Researcher: How does a small helical binder cover a hydrophobic patch while accommodating the charged and polar side chains around it? That is the problem at this site on the NADH pyrophosphatase NudC, a Nudix enzyme from Bacillales.

The target sequence is: MIAQGFLIRGQEILMVKQHVERGDIVWNYPGGGIEEGETPEQACIREVEEETGYVVKITSLLVQTPQKYTFLTEIIGGELTVDRASEVNKDIIDAAWVAINDDEKFYLVTKPMLELLAAQNAFKQNLFI

The starting binder is: INEQLLRKAKAFSLKRLERILKYMRRQKKKVGAKGVSKSDWLDLKYFIKVFEVAYNEKKREQQ

Predicted structure:
Amino acid sequence: MIAQGFLIRGQEILMVKQHVERGDIVWNYPGGGIEEGETPEQACIREVEEETGYVVKITSLLVQTPQKYTFLTEIIGGELTVDRASEVNKDIIDAAWVAINDDEKFYLVTKPMLELLAAQNAFKQNLFI
Amino acid sequence: INEQLLRKAKAFSLKRLERILKYMRRQKKKVGAKGVSKSDWLDLKYFIKVFEVAYNEKKREQQ
């Protein structure tokens, strides 16, 4: 089971660039495996800090699949930092704020997840106000 | 099928559901099982199923 977090800033969402099993490089939302004795929420908070340097709190569960929990989060501390020397980040190449219209970075499952997130008005509430 | 996810998917219009499903099916055909992580492949299939159920239920409800 995997826990994953959405970090949102205006019209941007935080993503990580990482190696996957075949050696391909992909962009994904920050997250990782849930450890023994950990809740999905605790795993999400831990993985986000490990991979991005941001400290977050969970605001809601957006998506649950048989494979993962994906949460909405709020940044409460830290700053964007990728410690590639850390063993926990061995597959993480980069982390960046990605514009939600950067279509190249939203593909396969990251695209429908972005659609679900946008439907929750996570990026902007009532633009005409 | 996760009921909360199904409810969220049914909140989309039929037209939006069609576009999202068309996209996911095209991606599945383009990359194949070997082109992604096992977890992402399983989730892609799961999302397609959930959005198909949402489309069919929503279409039936609007008749």

Modeller: At the start, binder L5, F12, M24, F47 and F51 cover a patch that includes target V63, P112, M113 and L116. Binder R16 pairs with target E115, and binder D43 with target K68. All structures and binding effects here are computed, not measured. Each round mutates the parent, the best binder so far.

Researcher: What does N2G+F47W+F51Y do?

Modeller: It is predicted to impair binding. W47 reaches target P112 and L116 but leaves V109, while Y51 hydrogen-bonds to the target's P112 backbone. Binder Y23 loses its hydrogen bond to the backbone of target L108. The bulkier side chains may disturb the fit, though N2G could also contribute.

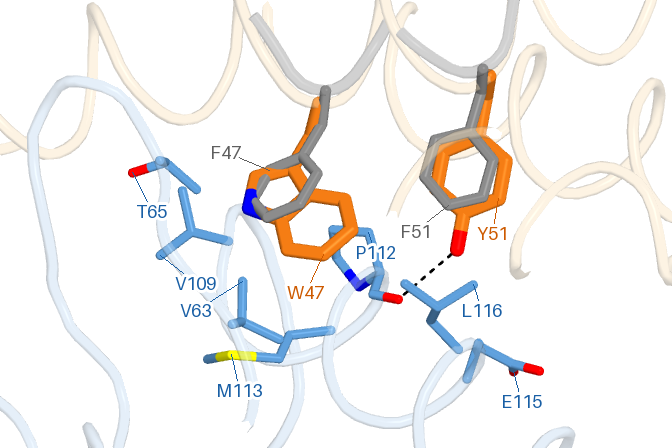
F47W and F51Y near target V109, P112 and L116, with old side chains gray, new ones orange and target residues blue. Dashes in these pictures mark polar contacts in a single prediction; the description keeps to bonds found in a majority of the models.

Researcher: How does R16L+D40N fare?

Modeller: It is superior by the score and becomes the parent. L16 gives up the salt bridge to target E115. Where D40 only grazed the surface, N40 hydrogen-bonds to target K68 and rests against V109. Binder Q27 also gains a hydrogen bond to the target's L108 backbone. Neither mutation can be credited alone.

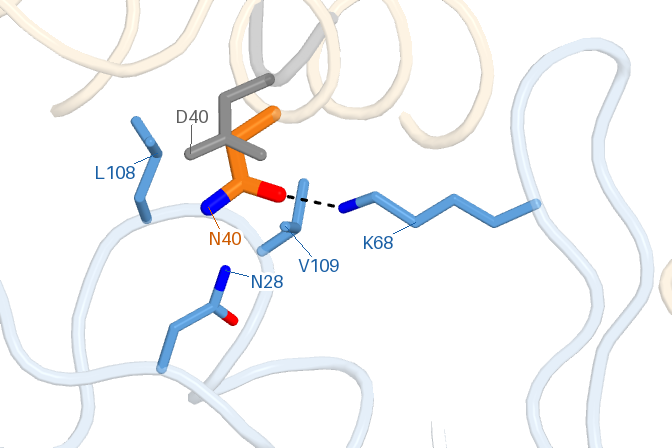
D40N beside target N28, K68 and V109.

Researcher: What about K8R+S39N+F51S?

Modeller: Predicted binding is greatly impaired. The binder cannot be placed reliably, so its new contacts are unknown. K8 and S39 were marginal, whereas F51 lay against target L116, making the lost ring a plausible cause.

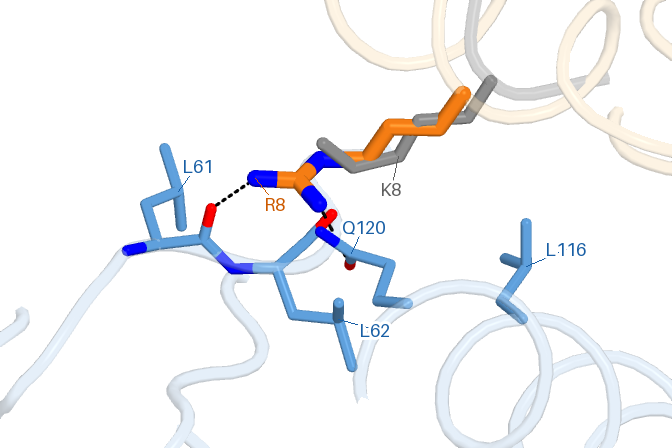
K8R near target L62, L116 and Q120.

Researcher: And A11L+K34G?

Modeller: That pair is inferior by the score. Position 11 has no lasting target contact either way, and position 34 still only brushes target R22. Binder Q27 loses its hydrogen bond to target L108, but the local contacts offer little explanation.

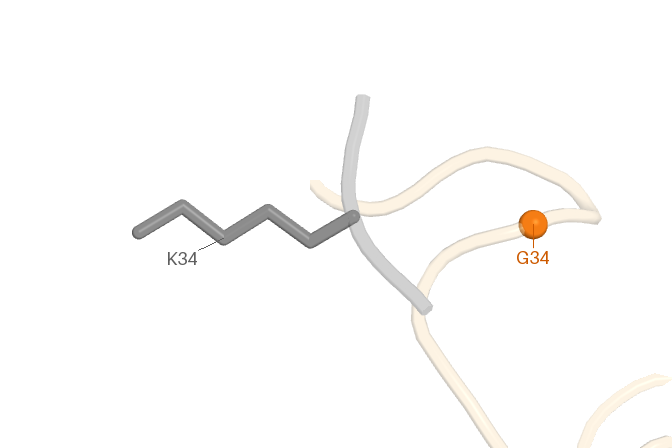
K34G with the old binder overlaid on the new pose, and no target residue close enough to draw.

Researcher: What happens with D43T+F47I?

Modeller: It is far inferior by the score, with no dependable bound structure. In the parent, D43 bonds to target T65 and K68, and F47 covers target V63, P112, M113 and L116. Removing both the charge and the broad ring probably undermines helix 3's hold.

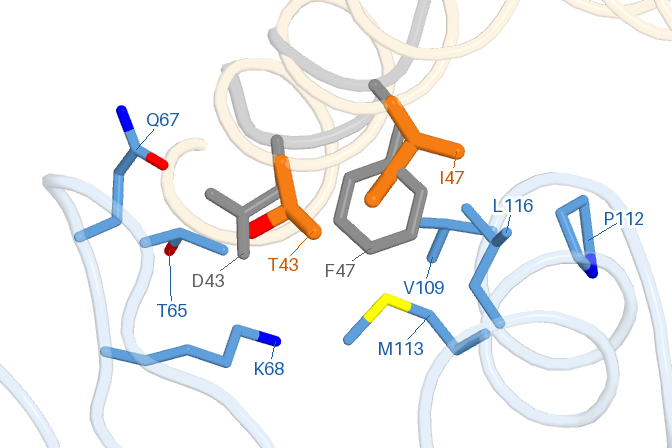
D43T and F47I among target T65, K68, M113 and L116.

Researcher: How does L16R+Y23R+G35D compare?

Modeller: It is predicted to impair binding. R23 forms a salt bridge with target E115 but lacks tyrosine's hydrogen bond to the target backbone. R16 and D35 make only glancing contacts, and binder V36 and L44 leave target L108. The new charge pair apparently does not cover those losses.

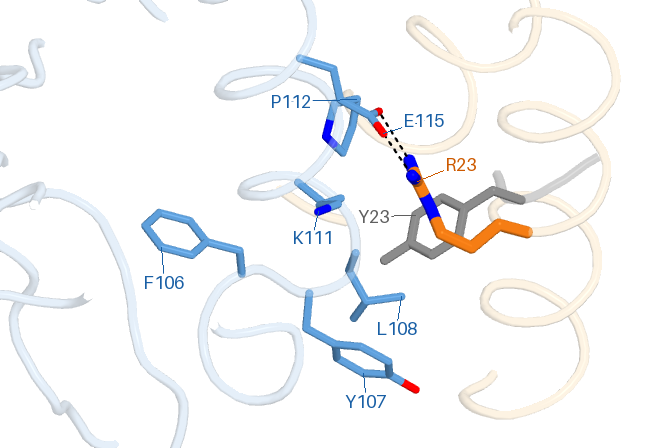
Y23R near target L108, K111 and E115.

Researcher: What comes of V31D+S39Q+L44A?

Modeller: The result is inferior by the score. Q39 gains contact with target I2 and Q67, while A44 keeps target L108 but loses V109. D31 largely gives up valine's packing against target L108. A carboxylate is costly to strip of water, so it may suit that nonpolar spot poorly.

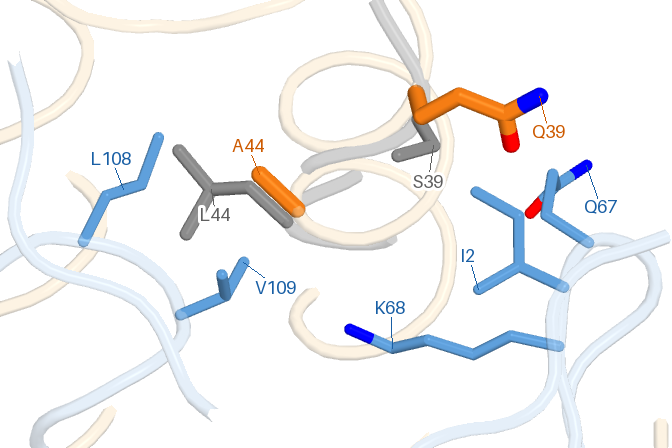
S39Q and L44A with target I2, Q67, L108 and V109.

Researcher: And Y23F+S37P+L44A?

Modeller: Predicted binding is essentially unchanged, so the parent stays. Lacking the hydroxyl, F23 loses the hydrogen bond to target L108, but it lies against target Y107 and K111. P37 meets target V20 and V26, and A44 again keeps only target L108. Gains and losses may cancel.

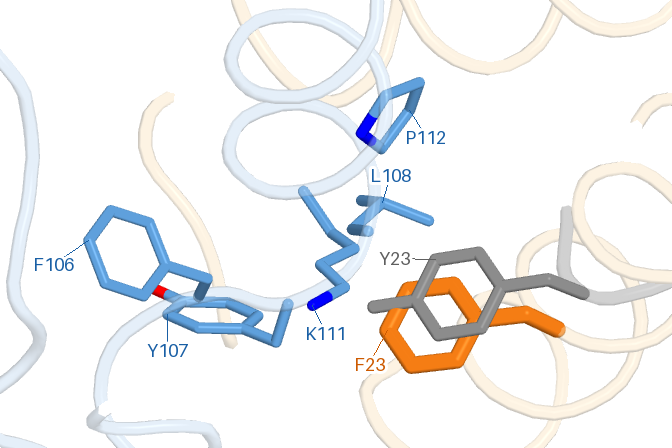
Y23F beside target Y107, L108 and K111.

Researcher: What does V36A+N40D+L44A give?

Modeller: It is predicted to improve binding, and all three mutations carry forward. D40 forms a salt bridge with target K68 and a hydrogen bond with N28. Positions 36 and 31 shift from target L108 to Y107, while A44 stays on target L108. Aspartate 40 hardly engaged in the starting binder, so the two smaller side chains may let it settle into place.

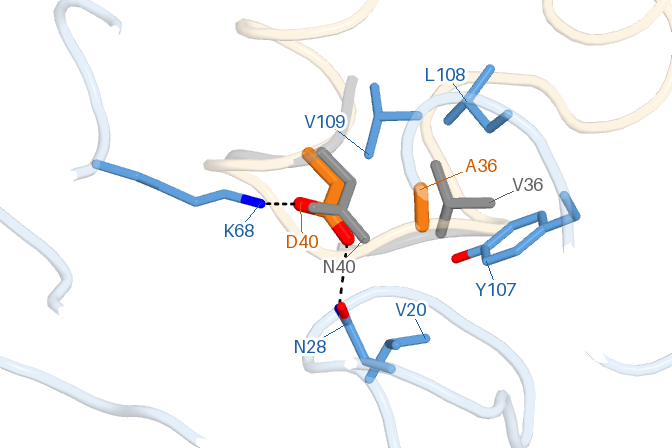
N40D and V36A near target N28, K68 and Y107.

Researcher: How does A11L+K34G behave on this parent?

Modeller: It is about level by the score and is not kept. L11 still finds no steady partner, and G34 replaces packing against target R22 with a hydrogen bond between backbones. The same pair was inferior earlier, so its effect depends on the surrounding sequence.

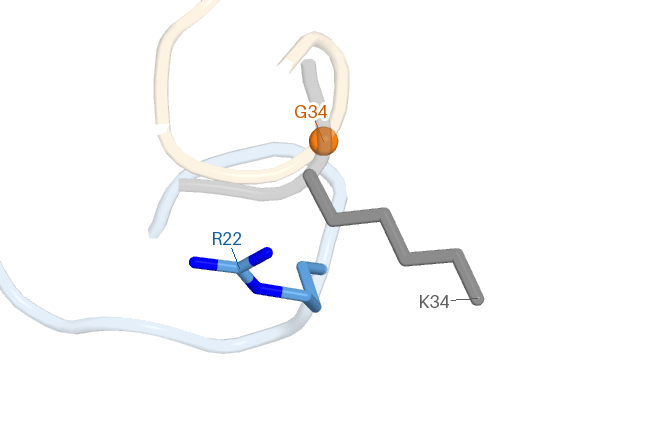
K34G beside target R22.

Researcher: What about Y23F+A44L?

Modeller: This round is predicted to impair binding. F23 adds contact with target P112 and L44 regains target V109, but binder A36 leaves target Y107 and binder F51 leaves target P112. Leucine's bulk may shift how the binder sits, although the missing hydroxyl could matter too.

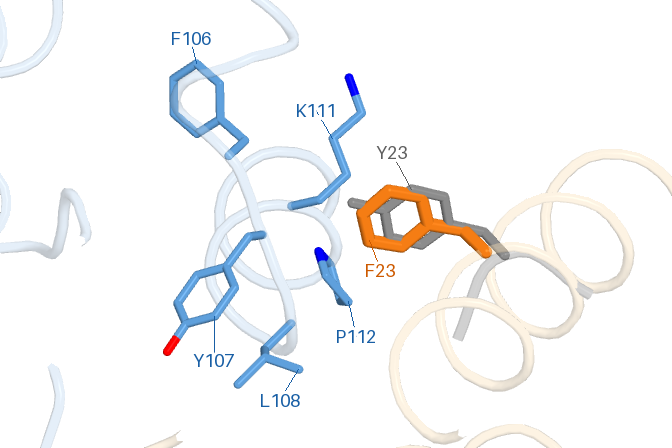
Y23F with target Y107, K111 and P112.

Researcher: And K34G+A36V+D40N?

Modeller: By the score, it is inferior. V36 touches both target Y107 and L108, and G34 loosens from target R22. N40 hydrogen-bonds to target N28 and K68, but a neutral amide cannot form the salt bridge. That loss may matter in this setting, though the round does not isolate it.

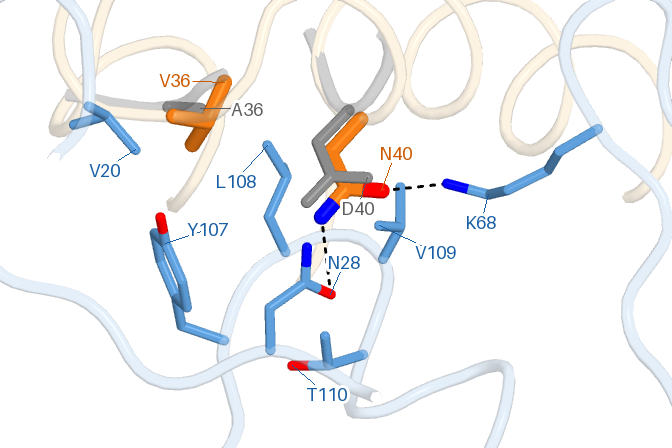
D40N and A36V near target N28, K68, Y107 and L108.

Researcher: What follows from L16Q+Y23H?

Modeller: It is predicted to impair binding severely. Q16 loses a faint contact with target E115, H23 still meets target K111, and binder A36 leaves target Y107. Both replacements are more polar, but these modest contact changes do not explain so large a drop.

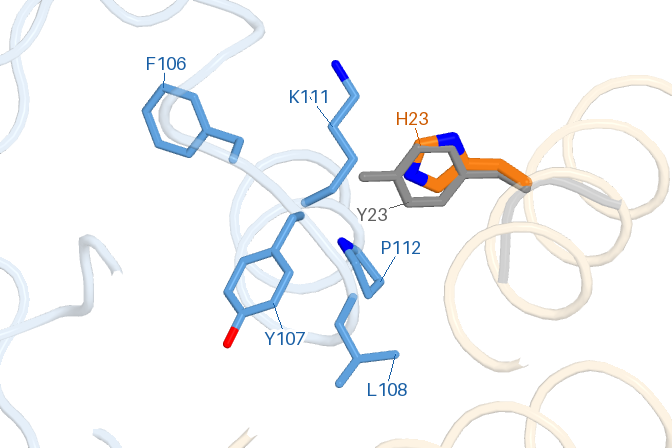
Y23H beside target Y107, L108 and K111.

Researcher: How does L5E+F51V do?

Modeller: It is far inferior by the score. E5 keeps target V63 and hydrogen-bonds to the Q64 backbone, but loses L116. V51 no longer reaches target P112. Adding a charge and shortening a hydrophobic side chain probably leaves the nonpolar patch poorly covered.

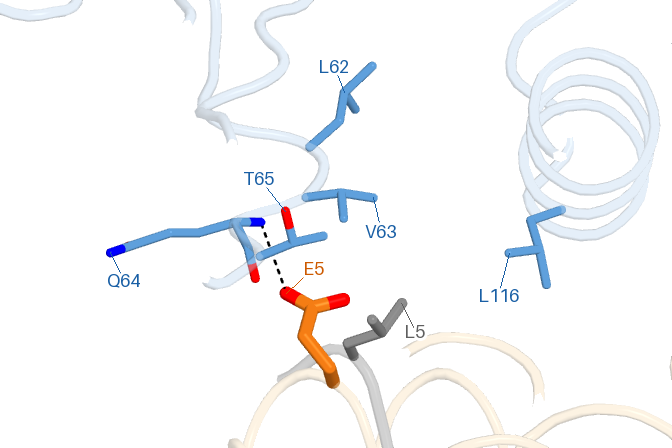
L5E near target V63, Q64 and L116.

Researcher: What about Y23A+S37P+L42E?

Modeller: A large impairment of binding is predicted. A23 loses the ring's contact with target K111, P37 rests on target V20, and E42 stays against target Q67. Since P37 appeared in a neutral round, suspicion falls on the missing ring or the new charge at 42.

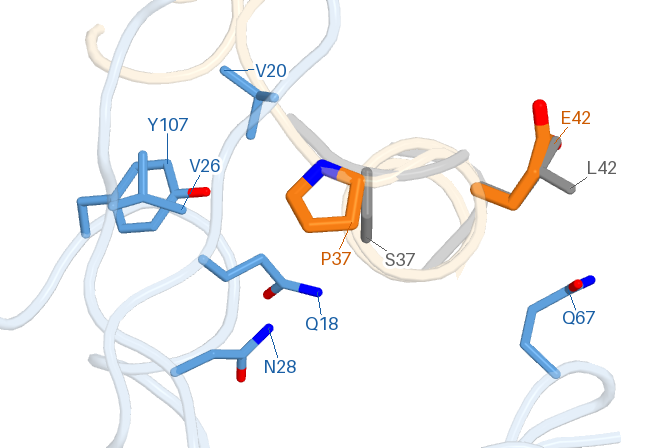
S37P and L42E with target V20, V26 and Q67.

Researcher: And K34G+S37P+S39D?

Modeller: Predicted binding holds about steady, and the parent remains. G34 bonds to the backbone of target R22, P37 meets target V20, and D39 turns a marginal contact into a salt bridge with target K68. That lysine already pairs with binder D40 and D43, so another acid may add little.

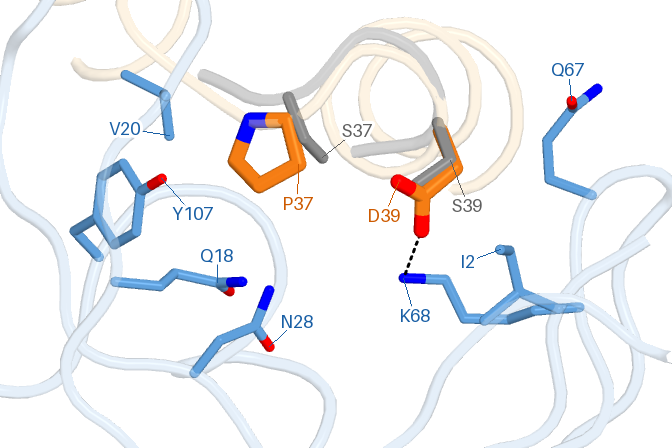
S39D and S37P near target I2, V20 and K68.

Researcher: What does I20M+D43E+F47R do?

Modeller: It comes out inferior by the score. M20 gains packing against target P112, E115 and I129. E43 keeps the hydrogen bond to target T65 but loses the salt bridge to K68. R47 gives up most of phenylalanine's contacts and puts a positive charge near target K68, which probably repels it.

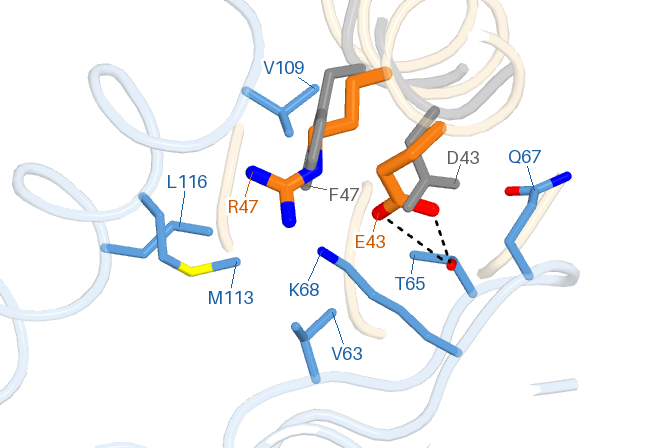
D43E and F47R among target T65, K68, V109 and M113.

Researcher: Which design is best overall?

Modeller: The parent from round nine, which is far superior to the start by the score. It carries R16L+V36A+L44A, with position 40 back at aspartate.

Its sequence is: INEQLLRKAKAFSLKLLERILKYMRRQKKKVGAKGASKSDWLDAKYFIKVFEVAYNEKKREQQ

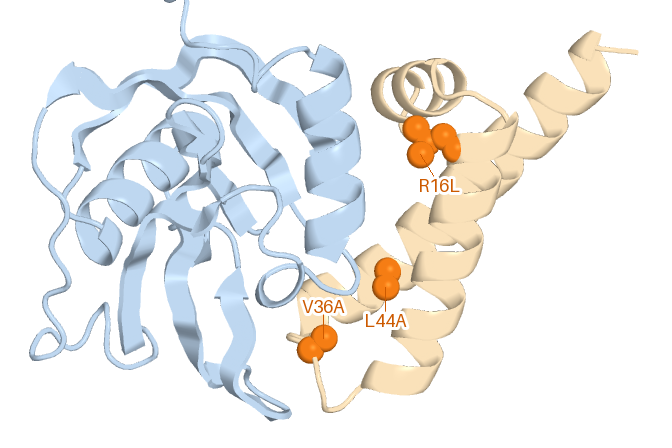
The final complex, with the target pale blue, the binder pale orange and side chains that differ from the start as orange spheres.

Researcher: So what does this target want from a binder?

Modeller: The mutations came in groups, so preferences at single positions are inferences. The predictions favor hydrophobic cover: binder F47 on target V63, V109 and M113, binder L5 and F12 on target L116, and binder M24 and F51 on target P112. Alongside, they favor aspartates at binder 40 and 43, which share target K68 and hydrogen-bond to N28 and T65 respectively.

Near target Y107 and L108, they favor alanines at binder 36 and 44 in combination with D40, plus a nonpolar V31 and a hydrogen bond from Q27 to the target backbone. Binder 23 suits tyrosine against target K111, with phenylalanine tolerated in one setting, and the best design has leucine at 16 and 42.

They disfavor combinations that put charge at binder 5, 31, 42 or 47, swap the rings at 23, 47 or 51 for small side chains, or enlarge 47 and 51 together. An added contact or salt bridge is no guarantee of better predicted binding.